Minibinder design against a Zixibacteria GGDEF domain-containing protein

The target is a GGDEF domain-containing protein from a candidate division Zixibacteria bacterium.

Target sequence: MEDINKDFVHYYPALEHFGFRARQELKRAERYACFLSLIDLNLDSLLSTLKQREKFRNGDFEAVQMKVREFVCKNLRETDIVSGIEGNRMMILLSETPFEGAHAFSRRLSRSINEFVSSTFDFSYKFDIGMEISSFPHDEKSSLKLAETIDKIISD

Starting binder sequence: GRGGWSPEALERYGRRQSAEYRAMPTAALEEELAIVQRRAREYPGTDAGPVALALIVALQAELRRQRQ

Predicted complex (target, then binder):
């Protein structure tokens, strides 16, 4: 599928713009009872730990961030959207994806990052990469968290 | 309402969607009902079930109101 991802650079470098688009997608999901999941990815803990190891250089932060973007982009569909990495955080909105699917995606992403770090930096620790998942309709609490996270992104 | 949706939460969700249905013509509501019913059948026993049922109830209620 040579052009399947040309419009999948639904990449919103400004987090606020991601938020506006994500709000539109949530309204659609609520209207038709469609699955929608948001992953809030935070690399702060991983990158801080690596920086403290003195073998980790500034260019290595960029390499990890590029690996994260590469993995996400390879797994996105036309209806999915992703934010830029701001302050070591990235937002990923998975269309038609229930909580369990988003959880599986997050595990695959975590493994990919850990494998990259292990092989690239000769490092055998397993890192806990910060990923918070909220999903509609999953349950009321998760659905409210999804809406609240989007609102906070827009207001900030 | 199952899977961590209280009856109150499902009612509030359905009422919020009903406000939008009030402005829709009957034919559009019939199309939307068919879509939601199809989704409910495609994903039985999932977290979408109670939410889809709340929408179906709201759509059917508005259609009854318009047909009176």
């Amino acid at each position: 599928m040579e052009d399947i991802n040309k419009d999948f650079v639904h990449y919103y470098p400004a987090l606020e713009h991601f938020g506006f688009r994500a709000r539109q997608e949530l309204k659609r999901a609520e209207r038709y009872a469609c699955f929608l999941s948001l992953i809030d990815l935070n690399l702060d803990s991983l990158l801080s730990t690596l920086k403290q190891r003195e073998k980790f250089r500034n260019g290595d932060f960029e390499a990890v961030q590029m690996k994260v973007r590469e993995f996400v982009c390879k797994n996105l569909r036309e209806t999915d959207i992703v934010s830029g990495i701001e302050g070591n955080r990235m937002m990923i909105l998975l269309s038609e994806t229930p909580f369990e699917g988003a959880h599986a995606f997050s595990r695959r992403l975590s493994r990919s990052i850990n494998e990259f770090v292990s092989s690239t930096f000769d490092f055998s620790y397993k890192f806990d990469i910060g990923m918070e998942i909220s999903s509609f309709p999953h349950d009321e609490k998760s659905s409210l968290k999804l809406a609240e996270t989007i609102d906070k992104i827009i207001s900030d | 309402g199952r899977g961590g949706w209280s009856p109150e939460a499902l009612e509030r969700y359905g009422r919020r969607q009903s406000a939008e249905y009030r402005a829709m013509p009957t034919a559009a509501l019939e199309e939307e009902l068919a879509i939601v019913q199809r989704r409910a059948r495609e994903y039985p026993g999932t977290d979408a079930g109670p939410v889809a049922l709340a929408l179906i109830v709201a759509l059917q209620a508005e259609l009854r109101r318009q047909r009176q």

All structures and outcomes described here come from model predictions, not from experiments.

The first step is Ser6Thr, and binding-wise the variant is predicted to be unchanged. Ser6, in the binder's N-terminal loop, only grazes target Glu140, and threonine makes no steady contact, so little seems to be at stake. The starting design remains the current lead.

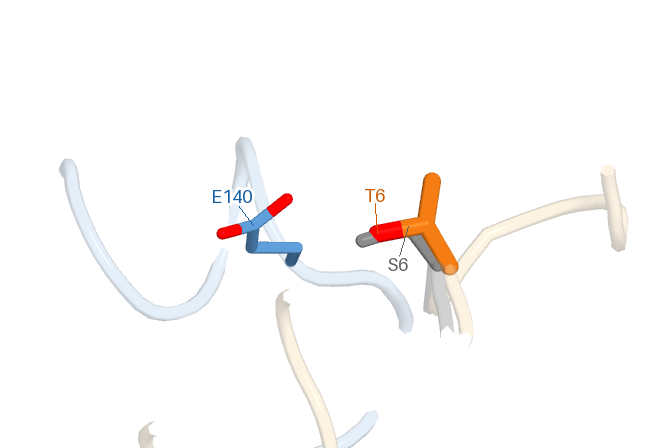
Ser6Thr near target Glu140, with the old side chain in gray, the new one in orange and target residues in blue. Only one of the repeated predictions is pictured each time, with dashes for its possible hydrogen bonds; only those that persist from model to model count as bonds in the text.

Looking at Ser6Tyr, the predicted binding verdict is unfavorable. Tyrosine brushes target Glu140 as lightly as serine does, so the contacts do not explain the drop. The loop may tolerate a small side chain better than a bulky ring. Ser6 stays.

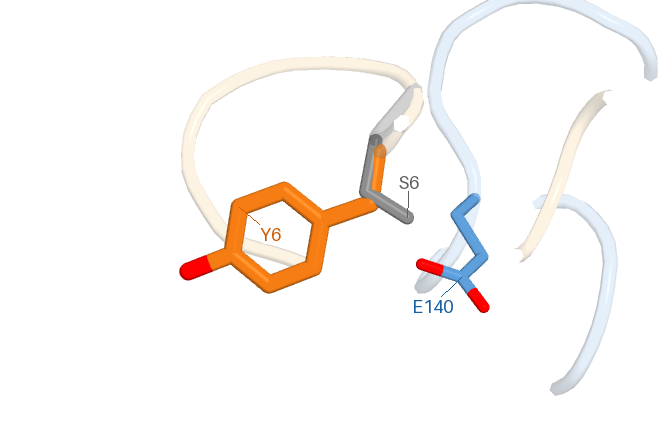
Ser6Tyr near target Glu140.

Glu20Asp is a predicted gain for binding. In the binder's first helix, Glu20 has no steady partner, whereas aspartate forms a salt bridge with target Arg31. The shorter side chain probably places the same charge more suitably. Binder Gln17 also gains contact with target Glu30, while binder Glu32 and Val51 stop packing against target Arg31 and Ala33, respectively. This variant becomes the current lead.

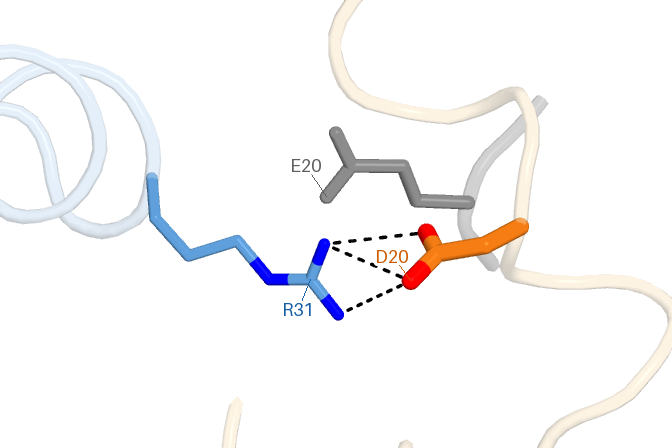
Glu20Asp with target Arg31.

Binding-wise, the Tyr21Gln variant is predicted to be impaired. Tyr21, in the first helix, only skims target Arg31, and glutamine has no steady contact. Binder Asp20 loses its salt bridge, so the ring may help keep that region aligned. New hydrogen bonds from binder Ser6 to target Glu140 and renewed packing of binder Glu32 on target Arg31 do not compensate. Tyr21 stays.

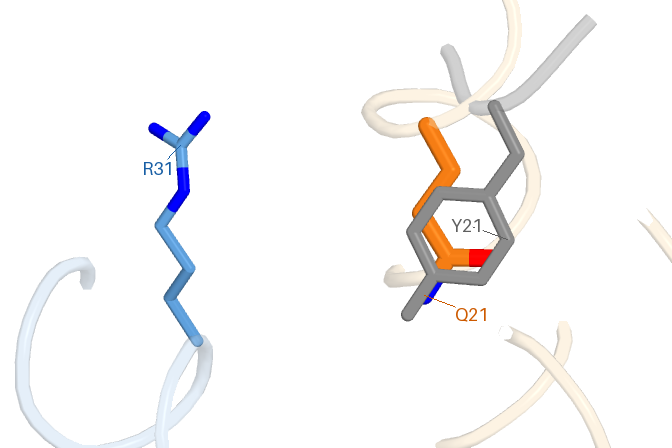
Tyr21Gln near target Arg31.

For Ala48Leu, the computed binding verdict is favorable. Ala48, in the binder's third helix, touches only target Phe35. Leucine reaches target Ala33, Cys34, Phe35 and Pro137, and binder Val51 gains contact with target Phe136. The larger nonpolar side chain likely fills a hydrophobic patch that alanine leaves partly empty. The current lead is now Glu20Asp/Ala48Leu.

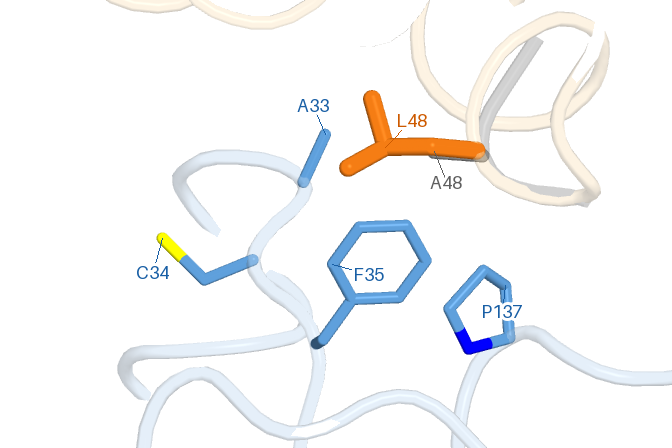
Ala48Leu with target Ala33, Cys34, Phe35 and Pro137.

Asp47Ser is predicted to be a non-event for binding. Asp47, in the loop before the third helix, rests against target Pro137 and His138 and hydrogen-bonds to the histidine, but lies near the like charge of target Glu100. Serine removes that pairing, keeps the packing and bonds to the His138 backbone. Either small polar residue appears adequate, and Asp47 stays.

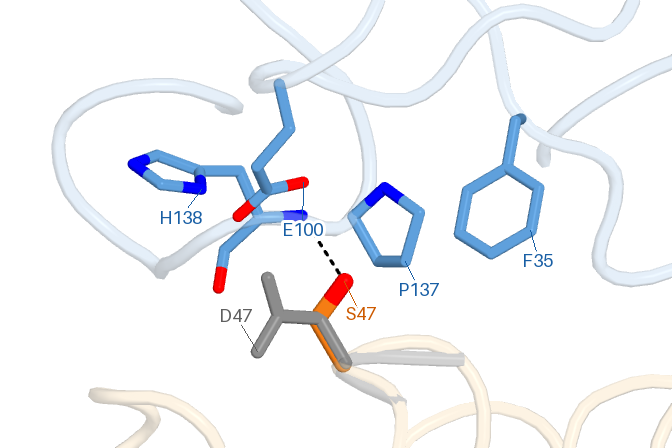
Asp47Ser with target Phe35, Glu100, Pro137 and His138.

With Glu32Arg, modelled binding is essentially unchanged. Binder Glu32, in the second helix, packs against target Arg31 and Tyr32 and forms a salt bridge with the former. Arginine preserves the packing but puts two positive charges together, and binder Asp20 loses its bridge too. The contacts do not explain this tolerance, which cautions against treating either bridge as essential. The edit is not kept.

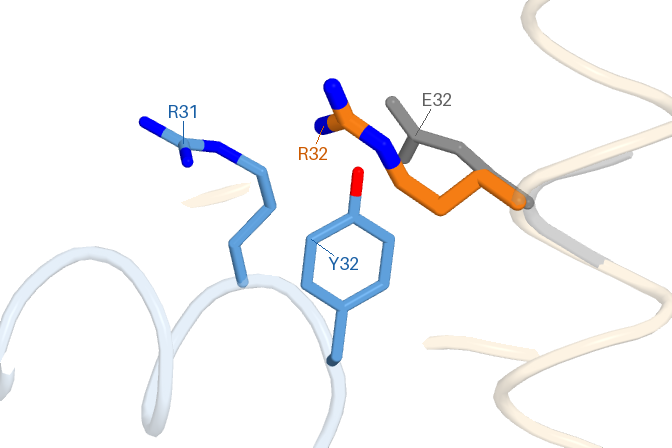
Glu32Arg with target Arg31 and Tyr32.

Looking at Arg2Met, the predicted binding verdict is neutral. Arg2, near the binder's N-terminus, makes only glancing contact with target Asp139, and methionine has no steady partner. The charge appears to contribute little, and the current lead stands.

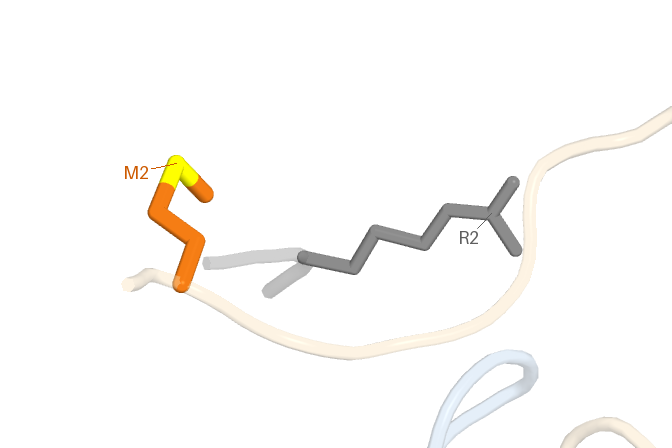
Arg2Met, with the old binder laid onto the new pose and no target residue close enough to draw.

Arg39Met is a large predicted loss for binding. From the second helix, Arg39 lies against target Cys34 and forms a salt bridge with target Glu96. Methionine loses both contacts and merely brushes target Tyr32 and Ala33. It is long but uncharged, suggesting that the arginine's charged tip helps anchor the binder. Arg39 stays.

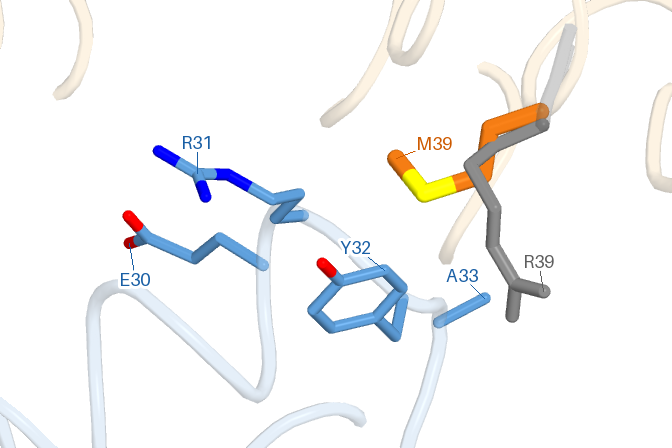
Arg39Met with target Glu30, Arg31, Tyr32 and Ala33, the old binder laid onto the new pose.

Binding-wise, the Arg2Lys variant is predicted to be unchanged. Lysine retains the positive charge, yet loses the faint contact with target Asp139. As with methionine, this suggests that the position is peripheral to the interface. The edit is not carried forward.

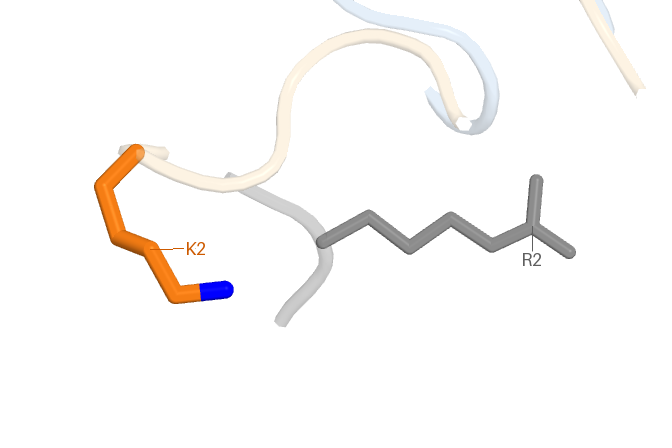
Arg2Lys, with the old binder laid onto the new pose and no target residue near enough to show.

For Tyr43Phe, the computed binding verdict is neutral. In the loop after the binder's second helix, either ring packs against target Phe35. The hydroxyl therefore looks dispensable, and Tyr43 stays.

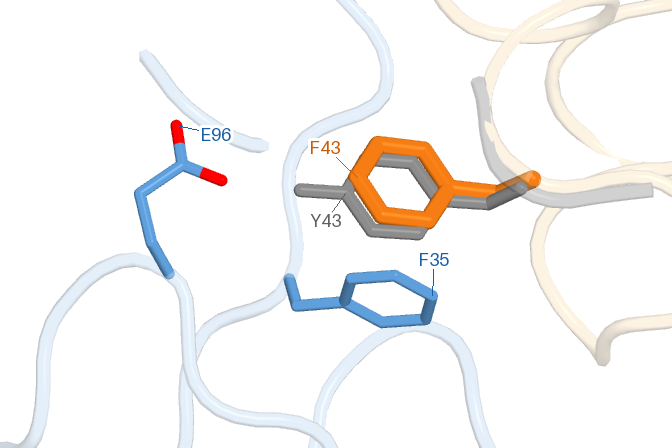
Tyr43Phe with target Phe35 and Glu96.

Gln17Glu makes no real difference to predicted binding. Both residues sit against target Glu30 from the first helix. Glutamate brings a like charge close to it but also gains a backbone hydrogen bond to target Arg31, and the two effects may cancel. The current lead keeps Gln17.

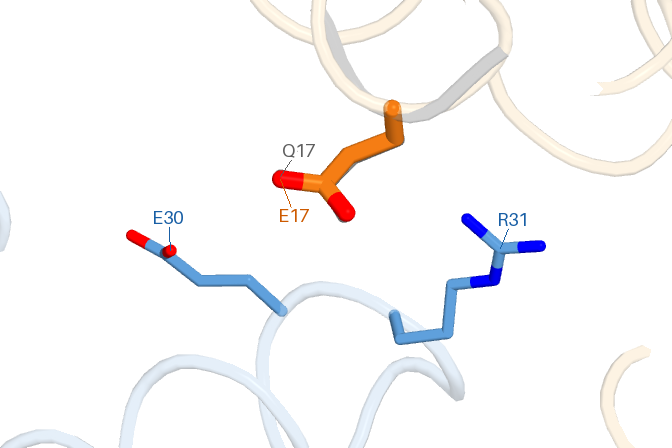
Gln17Glu with target Glu30 and Arg31.

Binding-wise, the Ala52Glu variant is predicted to be severely impaired. Ala52, in the third helix, lightly touches target Ala33. The variant cannot be placed reliably on the target, so its contacts are unknown. A larger, charged side chain plausibly crowds this nonpolar spot. Ala52 stays.

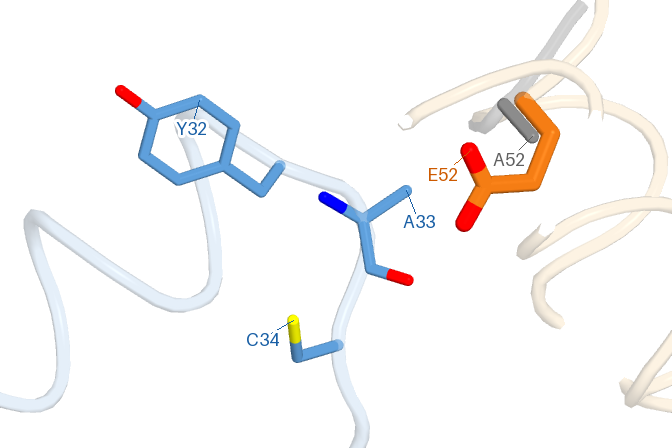
Ala52Glu with target Tyr32, Ala33 and Cys34, the variant laid onto the earlier design's pose.

Looking at Leu55Asp, the predicted binding verdict is strongly unfavorable. Leu55, a turn further along that helix, packs against target Ala33, and with aspartate no dependable binding arrangement emerges. The likely cost is trading hydrophobic contact for a charge that is hard to bury, which could also disturb the binder's own fold. Leu55 stays.

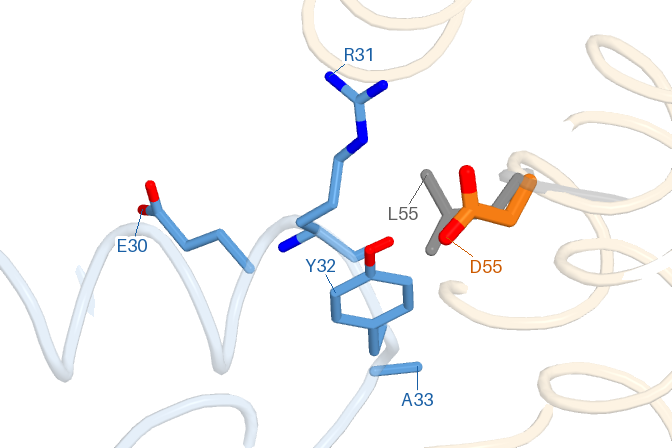
Leu55Asp with target Glu30, Arg31, Tyr32 and Ala33, the variant laid onto the earlier design's pose.

Gln17Gly is a predicted loss for binding. Glycine gives up the contact with target Glu30. The binder also loses Asp20's salt bridge and the packing of Val51 and Leu55 on target Phe136 and Ala33, respectively. Since glutamate is tolerated here, the position seems to need a side chain for packing or helix stability, and glycine offers neither. Gln17 stays.

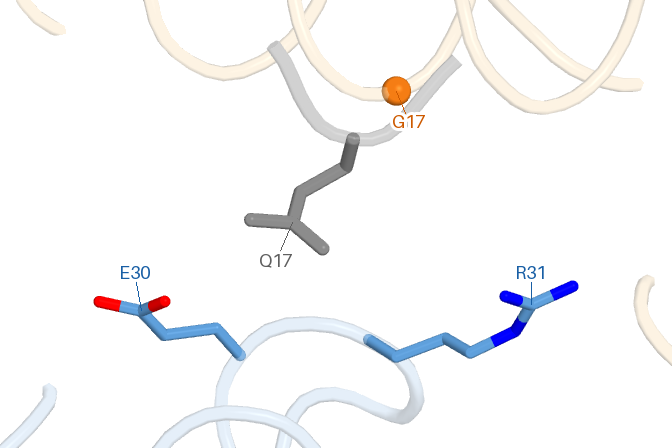
Gln17Gly with target Glu30 and Arg31.

With Ile35Leu, modelled binding is about the same. Both isomers pack against target Tyr32 from the second helix, suggesting that nonpolar bulk matters more than where the side chain branches. The edit is not kept.

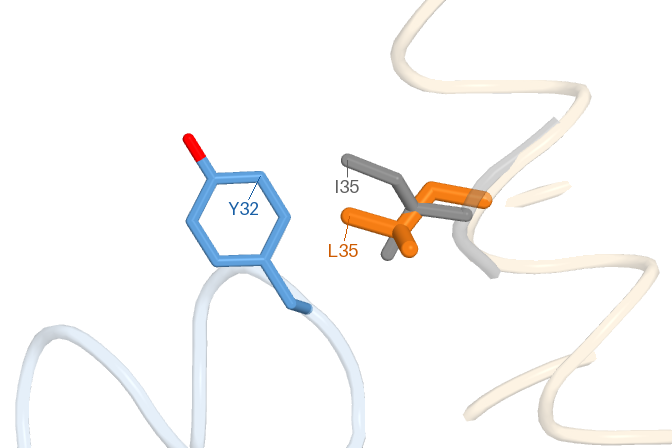
Ile35Leu with target Tyr32.

The best design overall is Glu20Asp/Ala48Leu, which has a confidently modelled interface and far better predicted binding than the starting design.

Final binder sequence: GRGGWSPEALERYGRRQSADYRAMPTAALEEELAIVQRRAREYPGTDLGPVALALIVALQAELRRQRQ

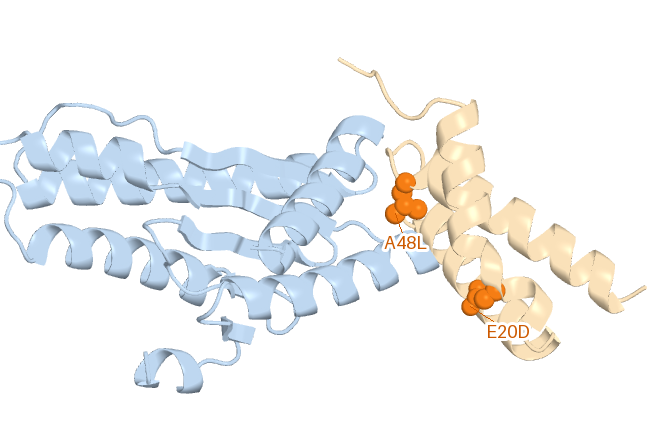
The whole final complex, with the target in pale blue, the binder in pale orange and the side chains that differ from the start as orange spheres.

Against this target, the predictions favor nonpolar coverage of the surface formed by its Tyr32 to Phe35, Phe136 and Pro137. On the binder, that means leucine at 48 and 55, isoleucine or leucine at 35, an aromatic ring at 43 and a small alanine at 52, supported by Val36 and Val51. Around that patch, they favor binder Arg39 facing target Glu96 and binder Asp20 facing target Arg31, with Tyr21 alongside and glutamine or glutamate at 17.

Binder Trp5 and Tyr13 add packing and hydrogen bonds to the target backbone, while binder Arg12 and Arg16 pair with target Glu140 and Glu30, respectively. None of these is edited here, so their importance is inferred from contacts alone. Binder positions 2, 32 and 47 tolerate the charge changes tried. The predictions argue most strongly against acidic residues at binder positions 52 and 55 and against trading Arg39 for methionine, and also disfavor tyrosine at 6, glycine at 17 and glutamine at 21.